Mutating a nanobody against a DUF736 domain-containing protein

The target is a DUF736 domain-containing protein: MATIGTFTSNGNGFTGTVRTLALNAKAKLVRVENPSDKGPHFRIFAGNVELGAAWQKTAKDTERDYLSVKLDDPSFPAPIYATLIEVEGQEGLQLIWSRPNRD

The starting nanobody, numbered sequentially like the target, is: QWQLVESGGGLVQAGGSLRLSCTASGFDVSSVYMGWYRQTAGNEREWVALIGLFGNTKYADSVKGRFTISRDNAKNTVYLQMNSLKPEDTAVYYCTAQRISYYKSTDGIYWGQGTPVTVSS

Folding the sequences together gives this model.
């Protein structure tokens, strides 16, 4: 797994960067007002481009809150799934990616 | 250094309402888990409410439906709105900040000075 971004709160949401070999973008998470039961809690933008969405989760063994993040764009060969979470000893929130276990 | 300054405590009649405020310095309230504890005389501090990094809230069973935690990131302030107050809510209320959401241990919690709340019958 790898850290592919860092984010900080800016009042109404979060701002940060997403950085991989193919992607280097400033991004923001904008809170969704009145989300549906299964809908995202945040939408993710790079400038005016909607890059993805995030769902709030709580880890049952640690009771830690995190965001489950999906980034998807027509230029991606597959969606990028990552976790946005606080990591002890690191400032801000870390966007952590791991390769899916399928295949 | 992290600092937490509570205000808004006082004397109120049963059935009344109070709003506690907690202003933080040295960190952003949205970057950590903010919460409230309370302590009655002769007892351990009791967890009351928590607001998570992403805005989700959690409450002790004894206050659910009556208390609401919220935050104003622009003012770097967390609030506890206490409605339908009962004499059993009489306590010193402490604002807290912590890096993890685990509320069953007080290790690693930063505490405010406390603000007393008295609910008279």
């Amino acid at each position: 797994m790898a850290t592919i971004g860092t984010f900080t709160s800016n009042g109404n949401g979060f701002t940060g960067t997403v950085r991989t070999l193919a992607l280097n973008a400033k991004a923001k998470l904008v809170r969704v007002e009145n989300p549906s039961d299964k809908g995202p809690h945040f939408r993710i933008f790079a400038g005016n481009v909607e890059l993805g969405a995030a769902w709030q989760k709580t880890a049952k063994d640690t009771e830690r809150d995190y965001l489950s993040v999906k980034l998807d764009d027509p230029s991606f060969p597959a969606p990028i799934y990552a976790t946005l979470i606080e990591v002890e000893g690191q400032e801000g929130l870390q966007l952590i990616w791991s390769r899916p276990n399928r295949d | 250094q992290w600092q937490l300054v509570e205000s808004g405590g006082g004397l109120v009649q049963a059935g009344g309402s109070l709003r506690l405020s907690c202003t933080a310095s040295g960190f952003d309230v949205s970057s950590v888990y903010m919460g409230w504890y309370r302590q009655t005389a002769g007892n351990e501090r009791e967890w009351v409410a928590l607001i998570g990094l992403f805005g989700n809230t959690k409450y002790a069973d004894s206050v659910k439906g009556r208390f609401t935690i919220s935050r104003d990131n622009a003012k770097n302030t967390v609030y506890l709105q206490m409605n339908s107050l009962k004499p059993e809510d009489t306590a010193v209320y402490y604002c807290t900040a912590q890096r993890i959401s685990y509320y069953k241990s007080t290790d690693g919690i930063y505490w405010g000075q406390g603000t007393p709340v008295t609910v008279s019958s």

All structures and mutation effects here are inferred by computation rather than measured.

Q: Would ordering V32P with Y33F give me a better predicted binder than the starting design?

A: No, a worse one. These CDR1 mutations add a proline and remove a hydroxyl, but neither design docks convincingly, so contacts cannot explain the loss. The starting design remains the baseline.

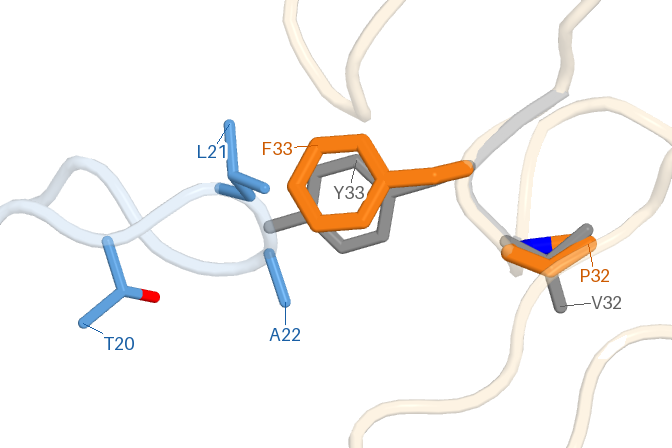
V32P and Y33F near target T20, L21 and A22, with the old binder overlaid on the new pose, old side chains gray, new ones orange and target residues blue. The close-ups each come from a single predicted structure, whose polar contacts are dashed; some don't hold up in repeat predictions, and the text doesn't count them.

Q: True or false: Y33H with Y102R would boost predicted affinity.

A: True, it goes up. The binder now settles into a definite pose, with H33 in CDR1 hydrogen bonding to target E86 and R102 in CDR3 grazing target E88. Both plausibly suit this acidic patch, though their effects cannot be separated. This mutant becomes the baseline.

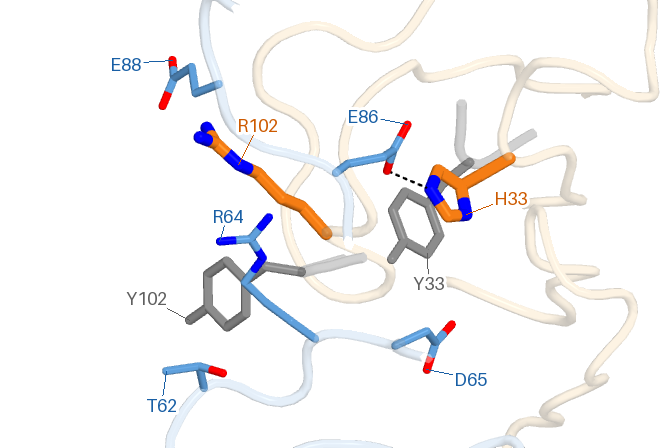
Y33H and Y102R with target residues including E86 and E88.

Q: I need a binder at least as good as the baseline. Is K104R expected to clear that bar?

A: Yes, it matches it. This CDR3 lysine has no lasting partner, whereas arginine forms a salt bridge with target E63. Surface charge pairs often gain little over contact with water, which may explain the tie. The baseline stays.

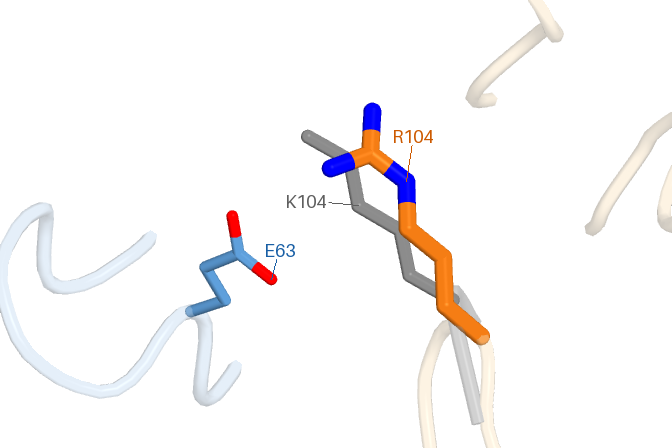
K104R beside target E63.

Q: Suppose someone swaps in S30D and I100F. Would that upgrade predicted binding?

A: No, it is more of a wash. In CDR1, S30's backbone hydrogen bond to target S9 gives way to one from D30 to the backbone of target G11. In CDR3, I100 rests against target E88, while F100 also covers target E86 and V87. The broader contact brings no net gain, and neither mutation is kept.

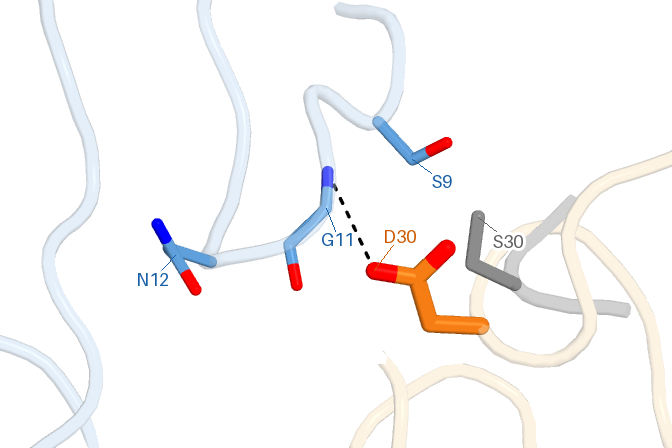
S30D near target S9, G11 and N12.

Q: Would ordering L53S with R102D get me a better predicted binder?

A: No, a far worse one, which no longer docks reliably. L53 in CDR2 lies against target F14, E86 and L93, a partly greasy surface that serine is probably too small and polar to cover. R102D also reverses a charge near target E88. Either could be responsible.

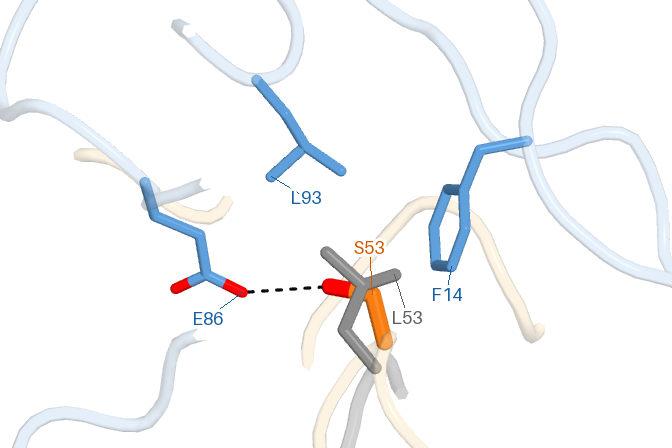
L53S with target F14, E86 and L93.

Q: True or false: R99K would raise the computed affinity.

A: False; it stays level. Arginine at this CDR3 position only brushes target E86, and lysine brushes target E86 and E91. Keeping the charge at such a marginal contact seems to change little, and R99 stays.

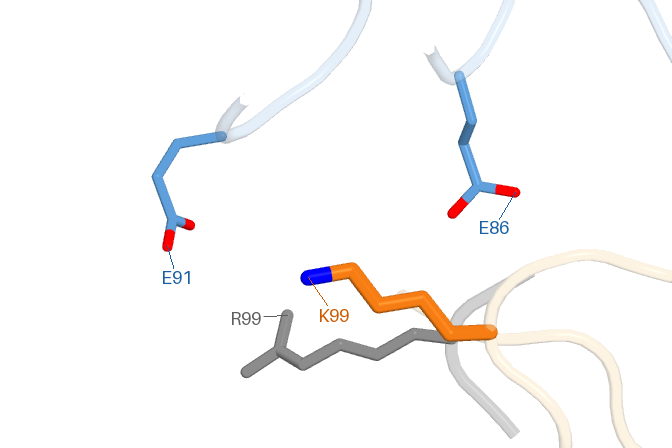
R99K near target E86 and E91.

Q: I need predicted binding no weaker than the baseline's. Does K58H deliver?

A: Yes, and it far surpasses it. The CDR2 lysine's salt bridge with target D65 gives way to a histidine that hydrogen bonds to D65 and nestles against both it and target T58. Nearby, binder N56 trades hydrogen bonds with target Q56 and D65 for ones with target T58 and the K57 backbone, while binder F54 exchanges target Q56 for I85. The compact ring may let the whole loop seat better. This is the new baseline.

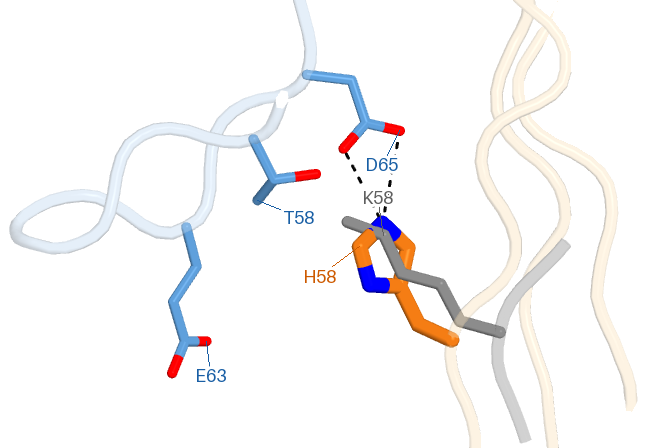
K58H with target T58, E63 and D65.

Q: Suppose we introduce T57L and I100G. Is that a predicted upgrade?

A: Yes, an upgrade. Binder position 57 in CDR2 has no stable target contact either way. I100 merely skims target E86, whereas G100 hydrogen bonds to it through the backbone, perhaps thanks to glycine's flexibility. Neither mutation is tested alone, and both join the baseline.

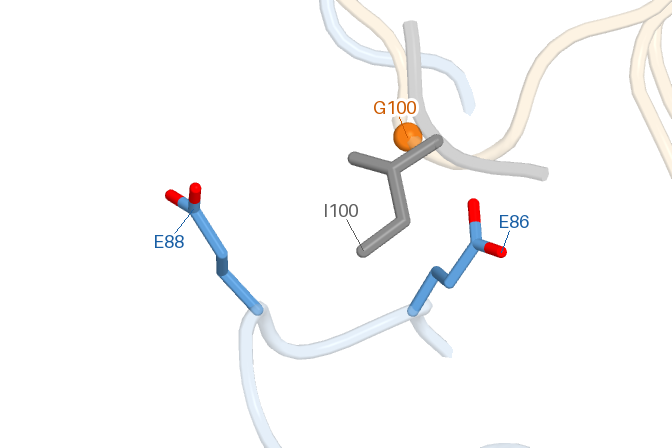
I100G near target E86 and E88.

Q: Would ordering K104R on this baseline give me a better predicted binder?

A: No, an equivalent one. Here lysine and arginine both make only glancing contact with target E63, so the baseline keeps K104.

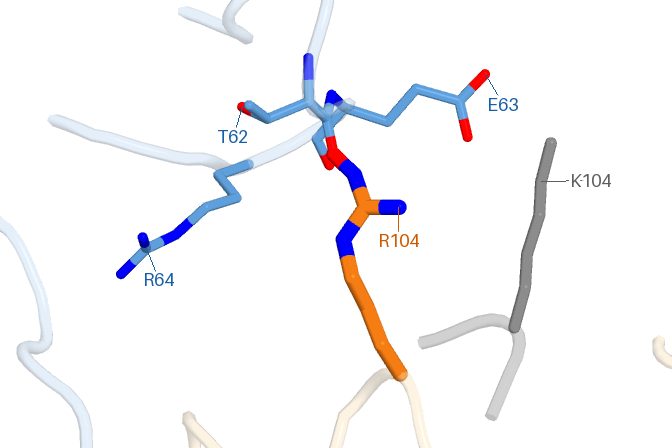
K104R near target T62, E63 and R64, with the old binder overlaid on the new pose.

Q: True or false: H58R with R99S would strengthen modelled binding.

A: False; it weakens sharply. R58 makes a salt bridge with target D65 and a hydrogen bond to the target E63 backbone, but loses histidine's fit against target T58 and D65. Binder position 99 hardly reaches target E86 either way. R99S may contribute, but alongside K58H this suggests that shape matters more than positive charge at binder position 58.

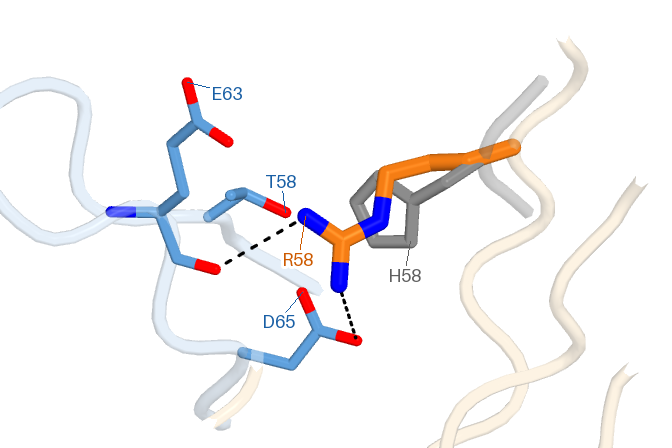
H58R with target T58, E63 and D65.

Q: I need to at least match the baseline. Is N56R with S101D predicted to manage that?

A: No, it falls far short. R56 still hydrogen bonds to target T58, but bonds to the backbone of target Q56 instead of K57. In CDR3, D101 loses serine's contact with target R64 despite their opposite charges, and binder L53 leaves target F14. The damage could come from either mutation.

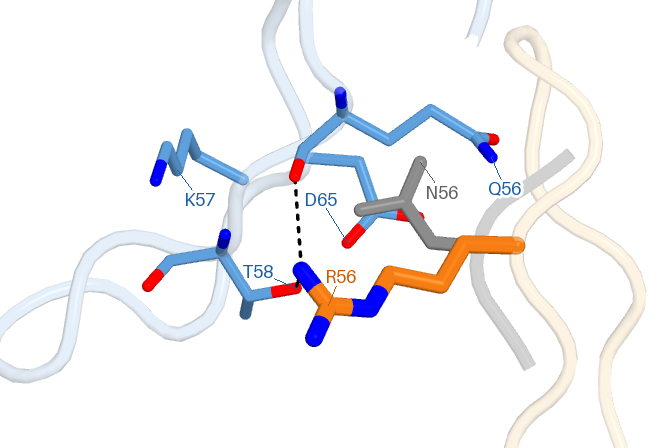
N56R with target Q56, K57, T58 and D65.

Q: Suppose someone swaps in D28T. Would predicted binding improve?

A: No, it is a wash. Neither residue at this CDR1 position holds on to the target. Binder S30 loses its contact with target G11 at no apparent cost, and the baseline stands.

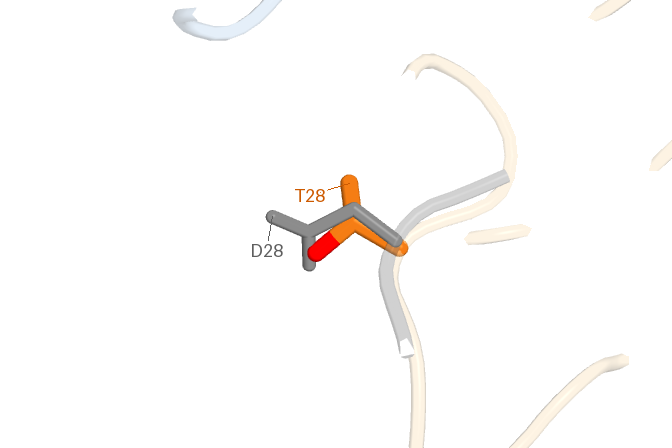
D28T, with no target residue close enough to draw.

Q: Would ordering N56D give me a stronger predicted binder?

A: No, a much weaker one. N56 sits against target Q56 and D65 and hydrogen bonds to target T58 and the K57 backbone. Aspartate is similar in size and bonds to target Q56, but puts a negative charge beside target D65. The pose shifts: binder R102 now pairs with D65, while binder S30 and H33 lose their bonds to target S9 and E86. Repulsion and the loss of the amide's hydrogen bond donor are likely causes.

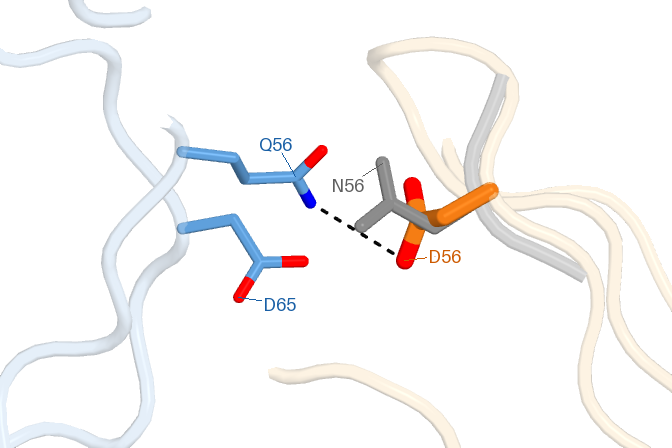
N56D near target Q56 and D65, with the old binder overlaid on the new pose.

Q: True or false: Q98G with K104R would lift predicted affinity.

A: False; it holds level. Binder position 98 in CDR3 has no settled partner before or after. R104 forms a salt bridge with target E63, and binder Y103 bonds to E63 backbone to backbone, but binder H33 loses its bond to target E86. These changes may cancel, and neither mutation is kept.

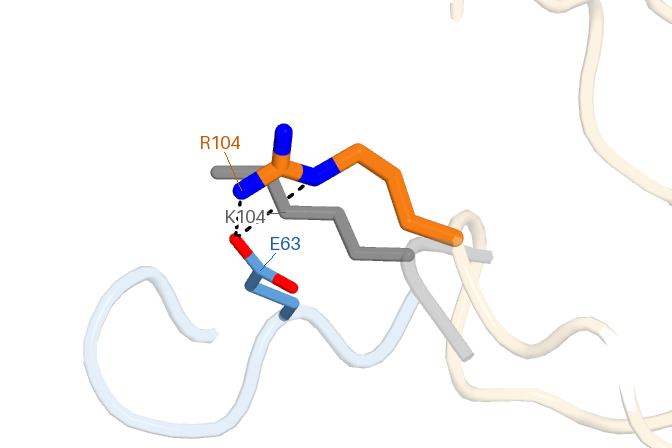
K104R with target E63.

Q: I need something as good as the baseline. Is N56R alone expected to qualify?

A: No, it falls short. Arginine bonds to the target Q56 backbone but gives up asparagine's hydrogen bonds to target K57 and T58, and binder F54 slips off target I85. The long side chain probably fits poorly here. The drop is smaller than with S101D included, suggesting that S101D does harm of its own in that pair.

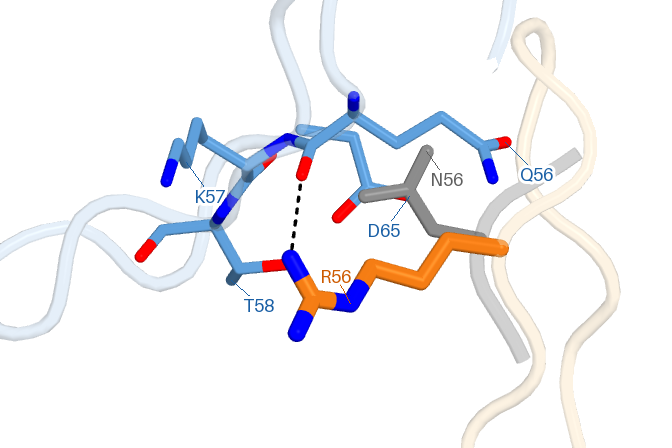
N56R among target Q56, K57, T58 and D65.

Q: Suppose we put in F54V and N56S. Is that an upgrade for modelled binding?

A: No, a steep downgrade, with no dependable pose left. F54 in CDR2 is surrounded by target F14, D65, Y66, L67, L84, I85 and L93, and its backbone hydrogen bonds to target R31. Valine probably cannot fill this largely hydrophobic pocket, and serine may be too short to reach asparagine's partners.

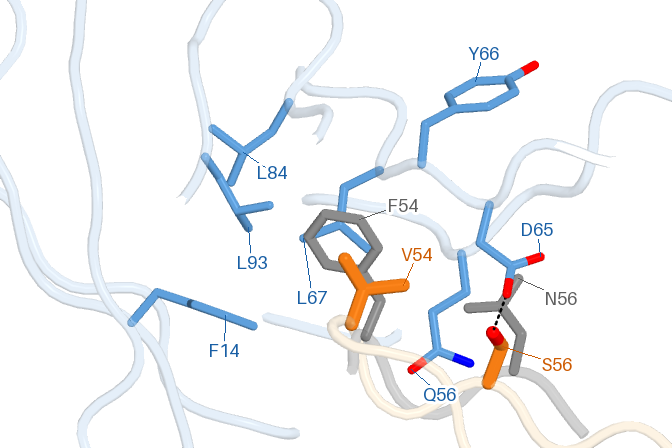
F54V and N56S with target residues including F14, Q56, D65 and L67.

Q: Would ordering L53W with F54V get me a better predicted binder?

A: No, a far worse one, and again the docking is uncertain. Both original residues touch target F14 and L93. Extra bulk at binder position 53 does not rescue the loss of the neighbouring ring and may itself crowd the site. F54V is a shared suspect in this mutant and the previous one, but neither isolates it.

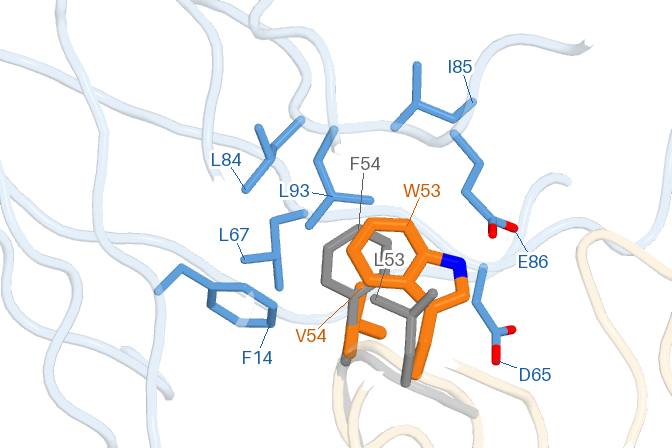
L53W and F54V with target residues including F14, L84, E86 and L93.

Q: I need to preserve the baseline's predicted binding. Does Y103I clear that bar?

A: Yes, it matches it. Both side chains lean on target E63, so this CDR3 contact apparently needs neither the ring nor the hydroxyl. The baseline keeps Y103.

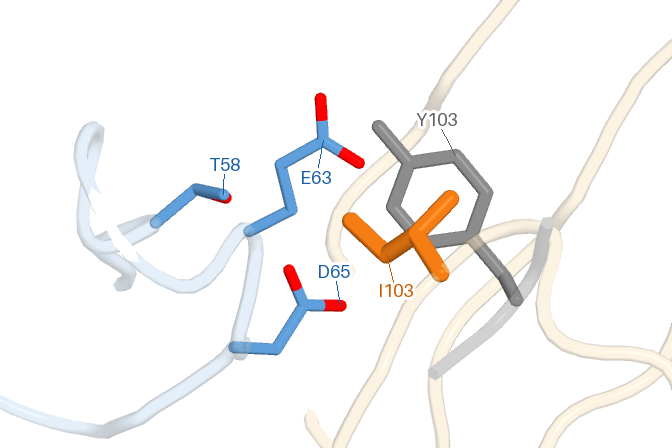
Y103I near target T58, E63 and D65.

The best design carries Y33H, T57L, K58H, I100G and Y102R, and is predicted to bind far better than the start, in a well-defined pose: QWQLVESGGGLVQAGGSLRLSCTASGFDVSSVHMGWYRQTAGNEREWVALIGLFGNLHYADSVKGRFTISRDNAKNTVYLQMNSLKPEDTAVYYCTAQRGSRYKSTDGIYWGQGTPVTVSS

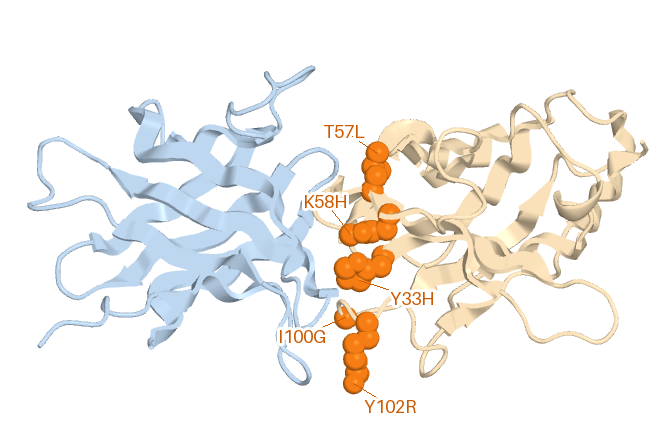
The final complex, with the target pale blue, the binder pale orange and side chains that differ from the start as orange spheres.

Against this target, the predictions favor an interface built on CDR2. Binder L53 and F54 supply an aliphatic side chain and an aromatic ring for the hydrophobic patch around target F14 and L93. Beside them, a small neutral amide at binder position 56 and a histidine at 58 suit target T58 and D65.

Around that core, the favored design reaches target E86 through binder H33 and the G100 backbone, and target R64 through the small S101, though these positions are mutated only in pairs. Binder positions 28, 30, 98, 103 and 104 tolerate the substitutions tried, as does 99 with lysine, and an added salt bridge to target E63 brings no predicted gain.

The predictions argue against aspartate or arginine at binder position 56 and lysine at 58. Paired mutations also warn against arginine at 58, replacing L53, shrinking F54, and placing aspartate at 101 or 102. Near target D65, close fit and well-placed hydrogen bonds appear to count for more than an opposite charge.